# Side-chain requirements of a minibinder against a ferritin-like protein

The target was a ferritin-like domain-containing protein from Hyphomicrobiales, possibly represented by a single domain: MAIQNMNDLFLYQLKDIYFAENQIVKALPKMSEKAIAPGLSEAFDAHLTETEEHVARLNRIFELIGQQPHGEECPAIEGIIEEAEELMGQIDRENTLDAALIAAAQAVEHYEITRYGTLAAWAGALGLDEVADILMQTLEEEHAADAALTDLGTDRINAASVDEIEEFKAAAG

The starting design was a minibinder of 66 residues: SEEDKRFLEEVKEKFGGFYAFLARRILEKGEAFFEYLEKHEDTFAPASENKGFLEFLEFVRERLFN

Here is the predicted structure of the unmutated complex.
């Protein structure tokens, strides 16, 4: 289907993020299961709940604009998830695995931040104020999730460094 | 309010519909939302409107949060 105007572009990108959110809903339980630190596992579980609400908000948006909820395949999110899964399969050390999980999760969050920011801007410009408000609420939540992952990432990098220092000391002995 | 309506119309005229939406949300949510926008300027600063996001923030600051 050709994209002929801003309404078409908005709808296309809305369908793209709808697909992405549903892929993320499937990925988060797997990430929670792999996480070693309880705080990280809990963060993934909490974000799953938020992401399910984000899908519900997208359904609300489709209703407001008179469209049926429908996803368009999102190659970007599929690539991010696939790359993360490949990397995770190569990591044995627990603290290194947690650090990689956080990095993958933040790549997802920044993809979502970019999309929701753009969608909110387009919705506002198109005069779809209620739609823009809903998109902004999700964007604010994605920003908060990214900040929380940054904090957890710092902790996991520090923990991985301690393990490597102890190994160097043992080898030197 | 009528003062708020004039302000929002001025924002729309100067910066466009998206920034008028943001200004309305600032009026409704208060300074905390304005600070959120300042903190996340990278999300909004990419050009898209006649005026830049940073010019918009300065305009709102001078009018509402002096």
């Amino acid at each position: 289907m050709a994209i002929q105007n801003m309404n078409d572009l908005f709808l296309y990108q809305l369908k793209d993020i709808y697909f992405a959110e549903n892929q993320i809903v499937k990925a988060l339980p797997k990430m929670s299961e792999k996480a070693i630190a309880p705080g990280l596992s809990e963060a993934f579980d909490a974000h799953l709940t938020e992401t399910e609400e984000h899908v519900a908000r997208l359904n609300r948006i489709f209703e407001l604009i008179g469209q049926q909820p429908h996803g368009e395949e999102c190659p970007a999110i599929e690539g991010i998830i696939e790359e993360a899964e490949e990397l995770m399969g190569q990591i044995d050390r627990e603290n290194t695995l947690d650090a990689a999980l956080i990095a993958a999760a933040q790549a997802v969050e920044h993809y979502e931040i970019t999309r929701y920011g753009t969608l909110a801007a387009w919705a506002g410009a198109l005069g779809l104020d209620e739609v823009a408000d809903i998109l902004m609420q999700t964007l604010e939540e994605e920003h908060a999730a990214d900040a929380a992952l940054t904090d957890l990432g710092t902790d996991r990098i520090n923990a991985a460094s301690v393990d490597e220092i102890e190994e160097f000391k043992a080898a030197a002995g | 309010s009528e003062e708020d309506k004039r302000f929002l119309e001025e924002v729309k005229e100067k910066f466009g519909g998206f920034y008028a939406f943001l200004a309305r949300r600032i009026l409704e949510k208060g300074e905390a939302f304005f600070e959120y926008l300042e903190k996340h300027e990278d999300t909004f600063a990419p050009a898209s409107e006649n005026k830049g996001f940073l010019e918009f923030l300065e305009f709102v600051r001078e009018r509402l949060f002096n």

The site lay on a helical face of the target. The binder's second helix met a patch of small residues around target Ala121 and Gly124 and extended across Asp129, Asp133 and Met136. Its third helix and the following loop covered target Leu139, Glu140 and His143.

All structures and outcomes were computed, not measured, with each effect derived by comparing predicted interfaces. Each variant was made from the running best, initially the starting design, and judged against it.

## The aromatic and basic contacts of the second and third helices

The first variant combined p.Phe18Leu, p.Arg25Lys and p.Tyr36Arg, and was predicted to be a far looser binder than the running best. Binder Phe18 had rested on target Ala120, Ala121 and Gly124, Arg25 had formed salt bridges with target Asp133 and Glu140, and Tyr36 had hydrogen-bonded to target His143. No reliable bound arrangement emerged, and the loss could not be assigned to one change.

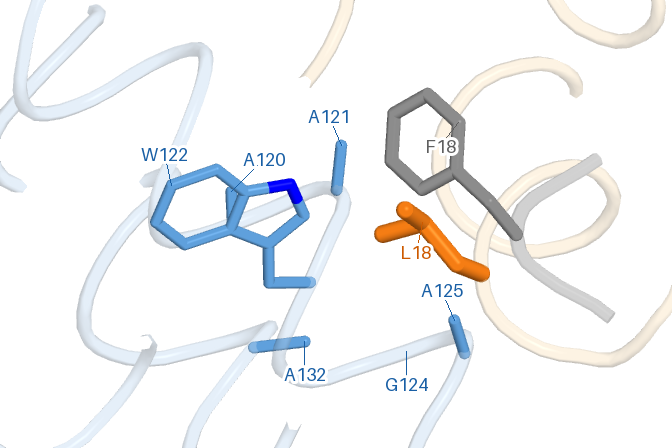
The p.Phe18Leu change near target Ala120, Ala121 and Gly124, with the old side chain in gray, the new one in orange and target residues in blue. Here and below, any dashes link polar atoms that lie close in one sampled model; the discussion ignores those that don't recur across predictions.

As a variant of the running best, p.Phe21Tyr was a weaker binder in the prediction. Binder Phe21 had lain against target Asp129, Ala132, Asp133 and Met136. A buried hydroxyl needs a hydrogen-bonding partner, and this one may not have reached any in this background, although the complex was too uncertain to tell.

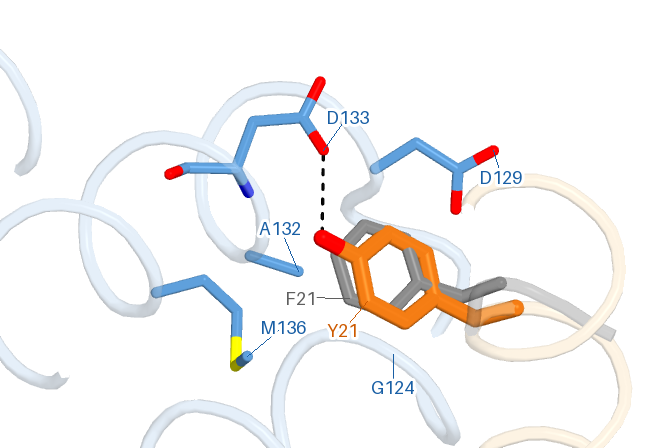
The p.Phe21Tyr change beside target Asp129, Ala132, Asp133 and Met136.

Together, p.Phe18Ala, p.Phe33Gly and p.His40Asp were expected to make binding much weaker. Binder Phe33 had covered target Met136 and Glu140, and His40 had hydrogen-bonded to target His143. Removing these rings along with that of Phe18 plausibly cost much of the packing surface, and the binder could not be placed with confidence.

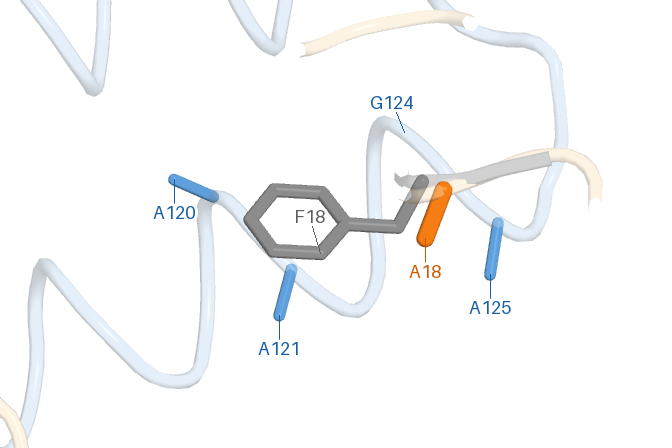
The p.Phe18Ala change, laid onto the earlier pose, near target Ala120, Ala121 and Gly124.

The p.Tyr36Trp variant was predicted to associate about as readily as the running best, and was not retained. The larger indole kept contact with target Glu140 and His143 and also reached Met136 and Leu139. However, the hydrogen bonds from binder positions 36 and 40 to His143 disappeared, suggesting that added packing roughly offset lost polar contacts.

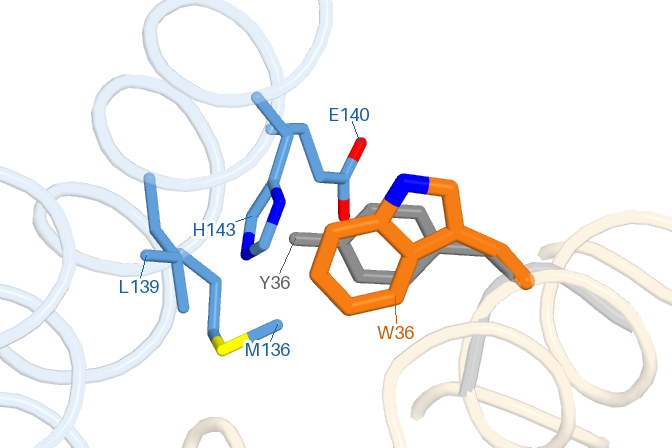
The p.Tyr36Trp change against target Met136, Leu139, Glu140 and His143.

In predicted binding, the variant carrying p.Phe21Leu and p.Phe33Trp was severely impaired. Both original rings had touched target Met136. Leucine may have covered too little surface, or tryptophan may have crowded its neighbours; without a dependable model, these possibilities could not be separated.

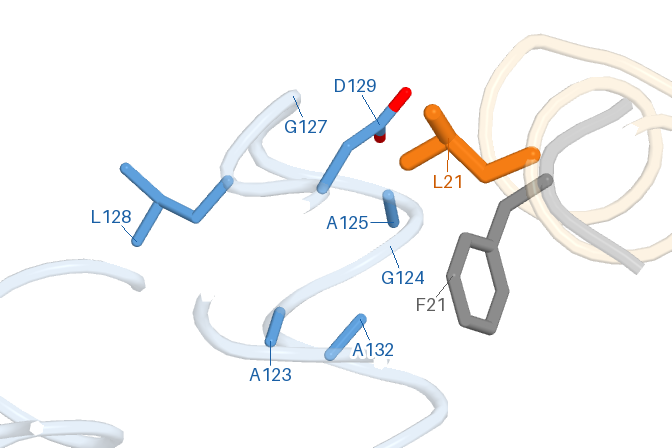
The p.Phe21Leu change, superposed on the earlier pose, near target Gly124, Asp129 and Ala132.

Evaluation of p.Arg25Leu gave a far looser predicted binder, with no well-defined complex. Binder Arg25 had paired with target Asp133 and Glu140 while lying across Met136. Leucine could offer nonpolar contact but no charge, so this single change suggested that the interface depended on arginine's reach to those carboxylates.

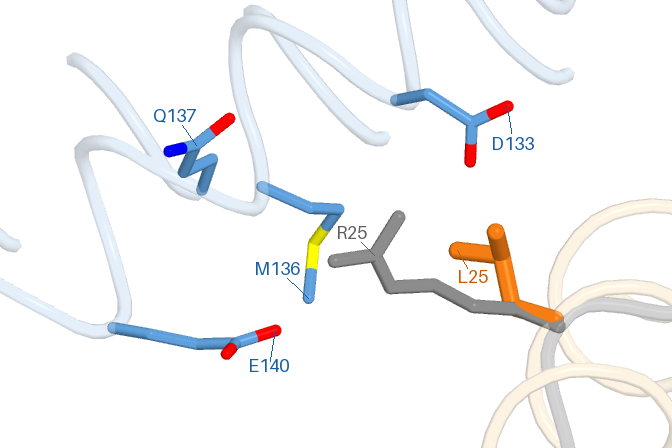
The p.Arg25Leu change, laid onto the earlier pose, among target Asp133, Met136 and Glu140.

The combination of p.Phe18Met, p.Phe21Tyr and p.Glu49Met was modelled as a much weaker binder, and its placement was uncertain. Binder Glu49, in the loop, had made no consistent target contact. Tyr21 had already been unfavourable alone, and exchanging the flat Phe18 ring for a flexible chain may have further loosened packing on the target's alanines.

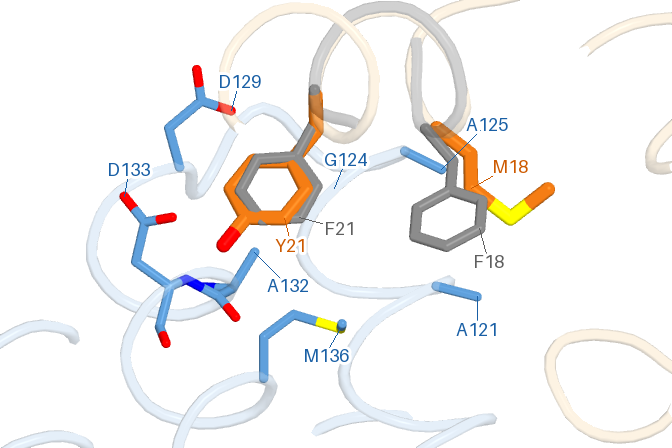
The p.Phe21Tyr and p.Phe18Met changes, superposed on the earlier pose, near target Ala121, Gly124, Asp133 and Met136.

On prediction, p.Gly17Tyr with p.Arg25Tyr would weaken binding greatly. Binder Gly17 had only grazed target Gly124, and no credible structure showed whether a ring fitted there. Losing the Arg25 salt bridges offered a sufficient explanation, given the leucine result.

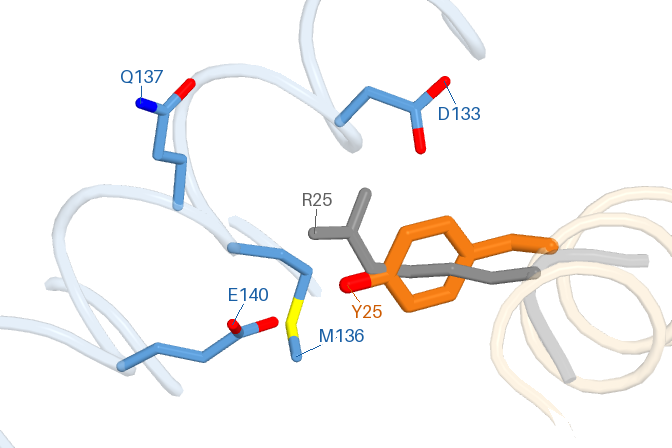
The p.Arg25Tyr change, laid onto the earlier pose, beside target Asp133, Met136 and Glu140.

A variant with p.Arg24Ile and p.Phe33Lys was predicted to associate far less readily. It removed the salt bridge from binder Arg24 to target Asp133 and placed a charge where Phe33 had covered target Met136. Lysine might in principle have paired with target Glu140, but no trustworthy complex was obtained.

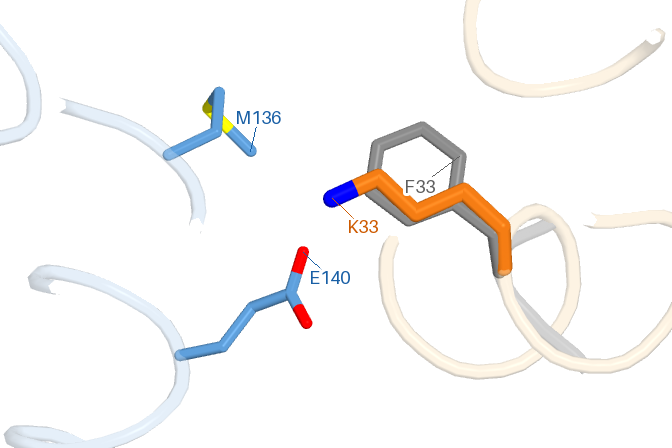
The p.Phe33Lys change, superposed on the earlier pose, near target Met136 and Glu140.

With p.Phe21Tyr, p.Phe33Gln and p.Tyr36Trp together, predicted binding was improved, and this variant became the running best. Binder Tyr21 kept the phenylalanine's contacts, reached target Gly124, and hydrogen-bonded to Asp133 and to the backbone of Ala132 and Asp133. Gln33 traded packing for a hydrogen bond to target Glu140, while Trp36 lay on Leu139, Glu140 and His143.

Elsewhere, binder Phe44 gained contact with target Gly117, whereas Arg24 lost its salt bridge, His40 its hydrogen bond and Thr43 its contact with target Leu139. Since Tyr21 alone had been unfavourable and Trp36 neutral, the set may have let the binder settle slightly differently, satisfying the new hydroxyl. Gln33 was never tested alone.

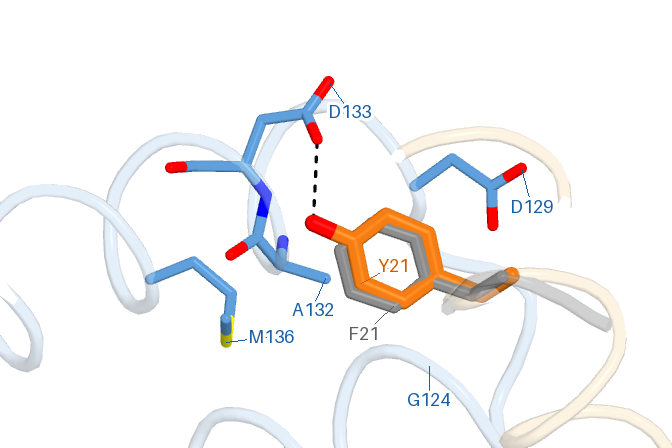
The p.Phe21Tyr change among target Gly124, Asp129, Ala132, Asp133 and Met136.

## The central contacts and the His143 edge

Next, p.Phe18Leu, p.Arg25Met and p.Phe44Tyr were evaluated together, yielding a far looser predicted binder with no reliable pose. Binder Phe18 had been resting on target Ala121 and Ala125, and the loop residue Phe44 on target Gly117, Met136 and Leu139. A hydroxyl might suit that nonpolar patch poorly, but the loss of Arg25 could alone have accounted for the result.

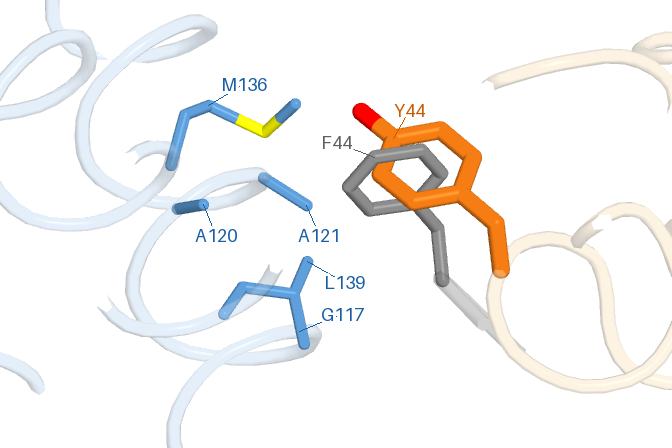
The p.Phe44Tyr change, laid onto the earlier pose, near target Gly117, Met136 and Leu139.

Relative to the running best, p.Tyr21Gln with p.Trp36Tyr was a much weaker binder in the calculation, which left its position unresolved. Glutamine could form hydrogen bonds but lacked the ring that had spanned target Gly124 to Met136. The reversion at binder position 36 probably also gave up contact with target Leu139.

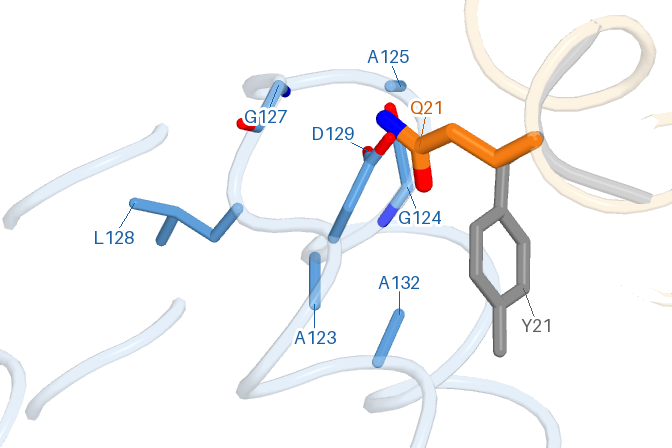
The p.Tyr21Gln change, superposed on the earlier pose, near target Gly124, Asp129 and Ala132.

By itself, p.His40Tyr was expected to make binding weaker. The new loop residue packed against target His143, as the histidine had. Binder Arg24 regained its salt bridge to target Asp133, and binder Glu28 no longer lay close to that like charge. These apparently favourable shifts did not explain the decline.

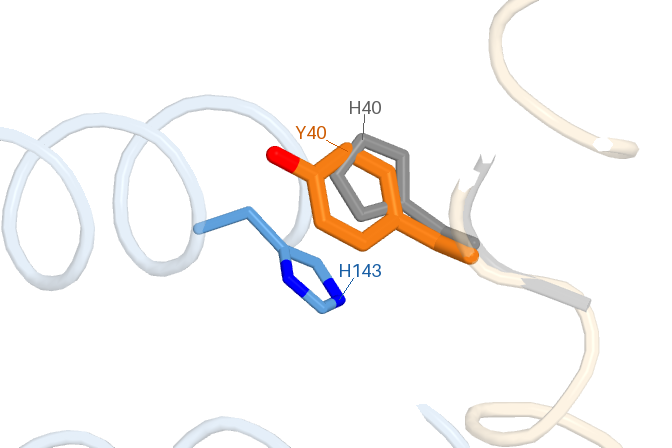
The p.His40Tyr change beside target His143.

The variant bearing p.Tyr21Trp and p.Trp36Tyr was predicted to associate much less readily, and gave no confident complex. An indole at binder position 21 may have been too bulky and could not reproduce the geometry of the hydroxyl near target Asp133. The accompanying reversion again prevented a firm attribution.

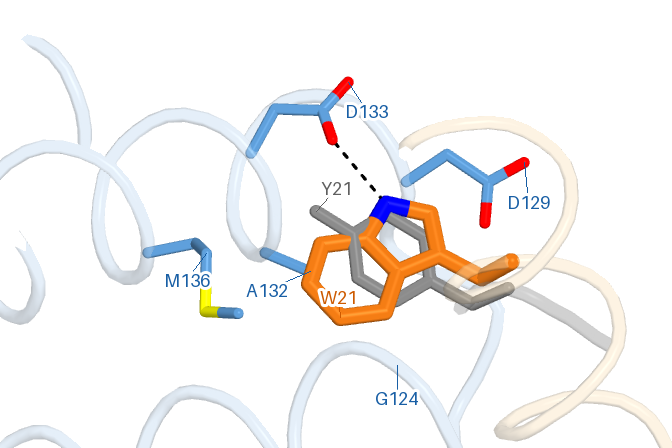
The p.Tyr21Trp change among target Gly124, Asp129, Ala132, Asp133 and Met136.

Computed binding was improved for the pair p.Gly17Asp and p.His40Tyr, and both were carried forward. Binder Gly17 had merely brushed target Gly124 and Ala125, whereas Asp17 packed against Ala125; Tyr40 remained on target His143. Because Tyr40 alone had been unfavourable, the comparison pointed to Asp17, at least in this pairing. A short side chain may have filled a gap or steadied the start of the binder's second helix.

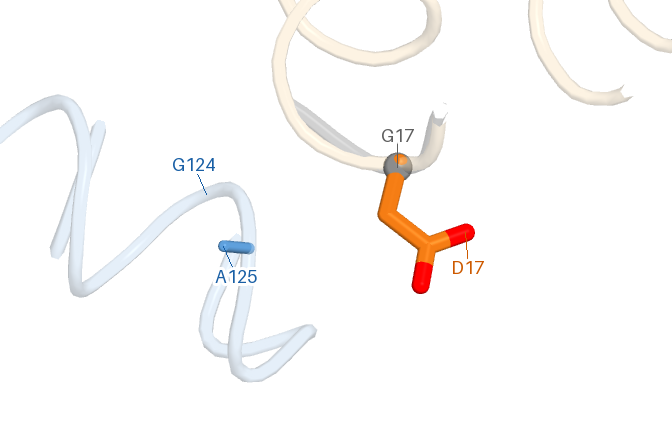
The p.Gly17Asp change near target Gly124 and Ala125.

When p.Tyr21Glu was evaluated, the result was a far looser predicted binder that could not be confidently positioned. Binder Tyr21 had packed between target Asp129 and Asp133, hydrogen-bonding to the latter. Glutamate removed the ring and brought a negative charge to that acidic surface, making both lost packing and repulsion likely.

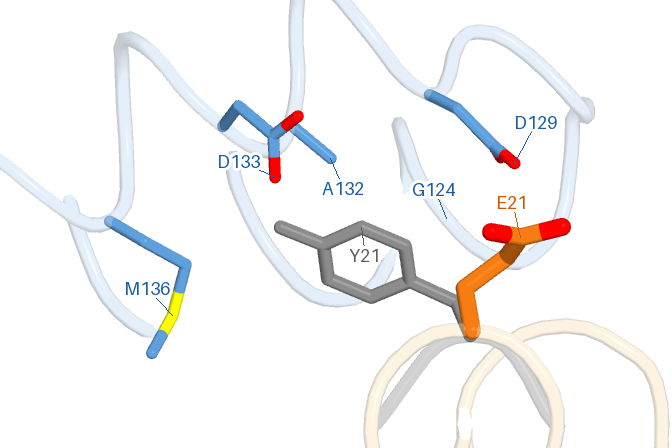
The p.Tyr21Glu change, laid onto the earlier pose, among target Asp129, Ala132, Asp133 and Met136.

## The binder loop and the interface margins

The variant combining p.Arg24Glu, p.Gln33Arg and p.Pro46Asp was predicted to be a much weaker binder, again without a dependable structure. In the running best, binder Arg24 had paired with target Asp129, so charge reversal probably turned attraction into repulsion. Gln33 had only skimmed target Met136 and Glu140, and Pro46 target Thr114 and Thr118; the effects of replacing them remained unknown.

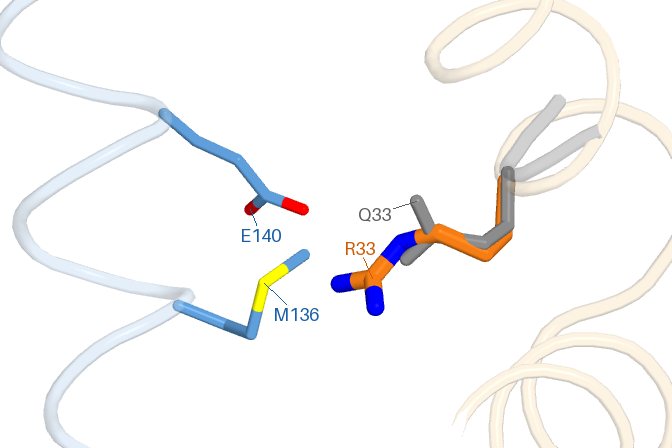
The p.Gln33Arg change, superposed on the earlier pose, near target Met136 and Glu140.

According to the prediction, p.Pro46Gly would make binding stronger, and it entered the running best. Binder Pro46 had made slight contact with target Thr114 and Thr118, and glycine retained only a faint touch on Thr118. The contacts did not account for the gain, although a more flexible backbone may have helped the loop settle.

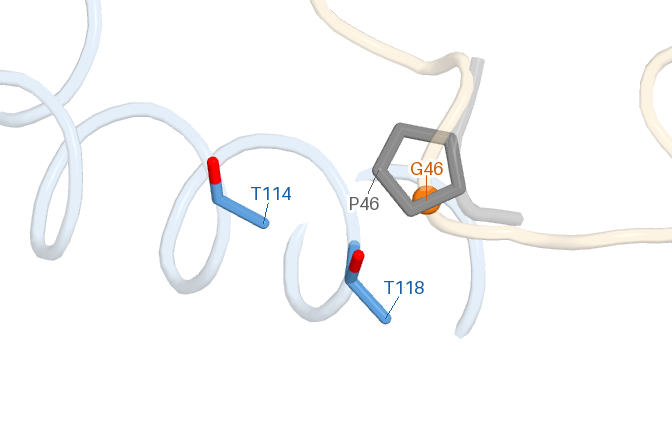
The p.Pro46Gly change near target Thr114 and Thr118.

The variant with p.Lys5Arg and p.Ser48Val was predicted to associate more readily, and became the running best. Binder position 5, in the first helix, made no persistent target contact with either side chain. Ser48 had likewise made none, while Val48 lightly touched target Ala121. That nonpolar contact may have helped, but it was marginal and neither change was isolated.

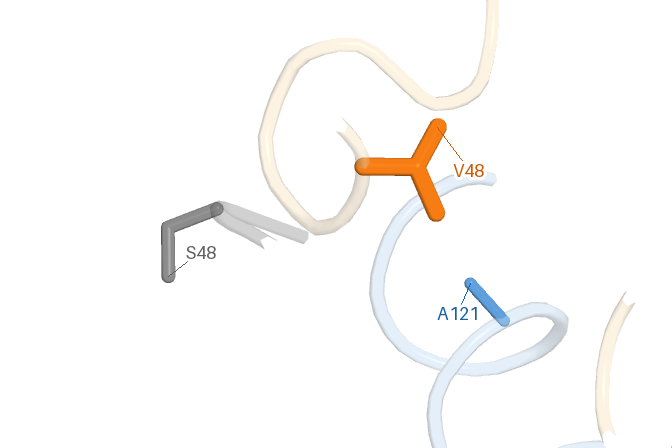
The p.Ser48Val change near target Ala121, with the old binder laid onto the new pose.

## The selected design and the requirements of the site

The best design overall carried p.Lys5Arg, p.Gly17Asp, p.Phe21Tyr, p.Phe33Gln, p.Tyr36Trp, p.His40Tyr, p.Pro46Gly and p.Ser48Val. It had a confidently modelled interface and was predicted to bind far better than the starting design.

Its sequence was: SEEDRRFLEEVKEKFGDFYAYLARRILEKGEAQFEWLEKYEDTFAGAVENKGFLEFLEFVRERLFN

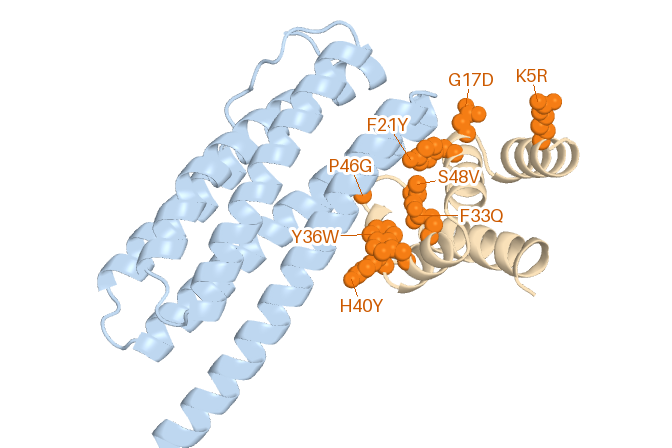
The whole final complex, with the target in pale blue, the binder in pale orange and side chains differing from the start as orange spheres.

The predictions favoured an aromatic surface supported by positive charge. Binder Phe18 covered target Ala121, Gly124 and Ala125, with the short Asp17 alongside. Tyr21 supplied both a ring and hydrogen bonds around target Ala132 and Asp133, but was favoured only once Gln33 and Trp36 accompanied it. Arg25, the clearest individual requirement, bridged target Asp133 and Glu140, while Arg24 paired with Asp129.

At the other end, the predictions favoured large rings at binder positions 36 and 40 against target His143, which also hydrogen-bonded to binder Thr43. Phe44 covered target Gly117, Met136 and Leu139. In the loop, glycine was preferred to proline at position 46, and binder Ala47 rested on target Thr118.

The calculations most clearly disfavoured replacing Arg25 with an uncharged residue and placing an acid at binder position 21. Evidence from combined changes also argued against replacing Phe18, removing the charge of Arg24, or putting a basic residue at position 33. Finally, Tyr21 and Tyr40 were each unfavourable alone yet part of the best design, so the predictions favoured judging side chains in combination.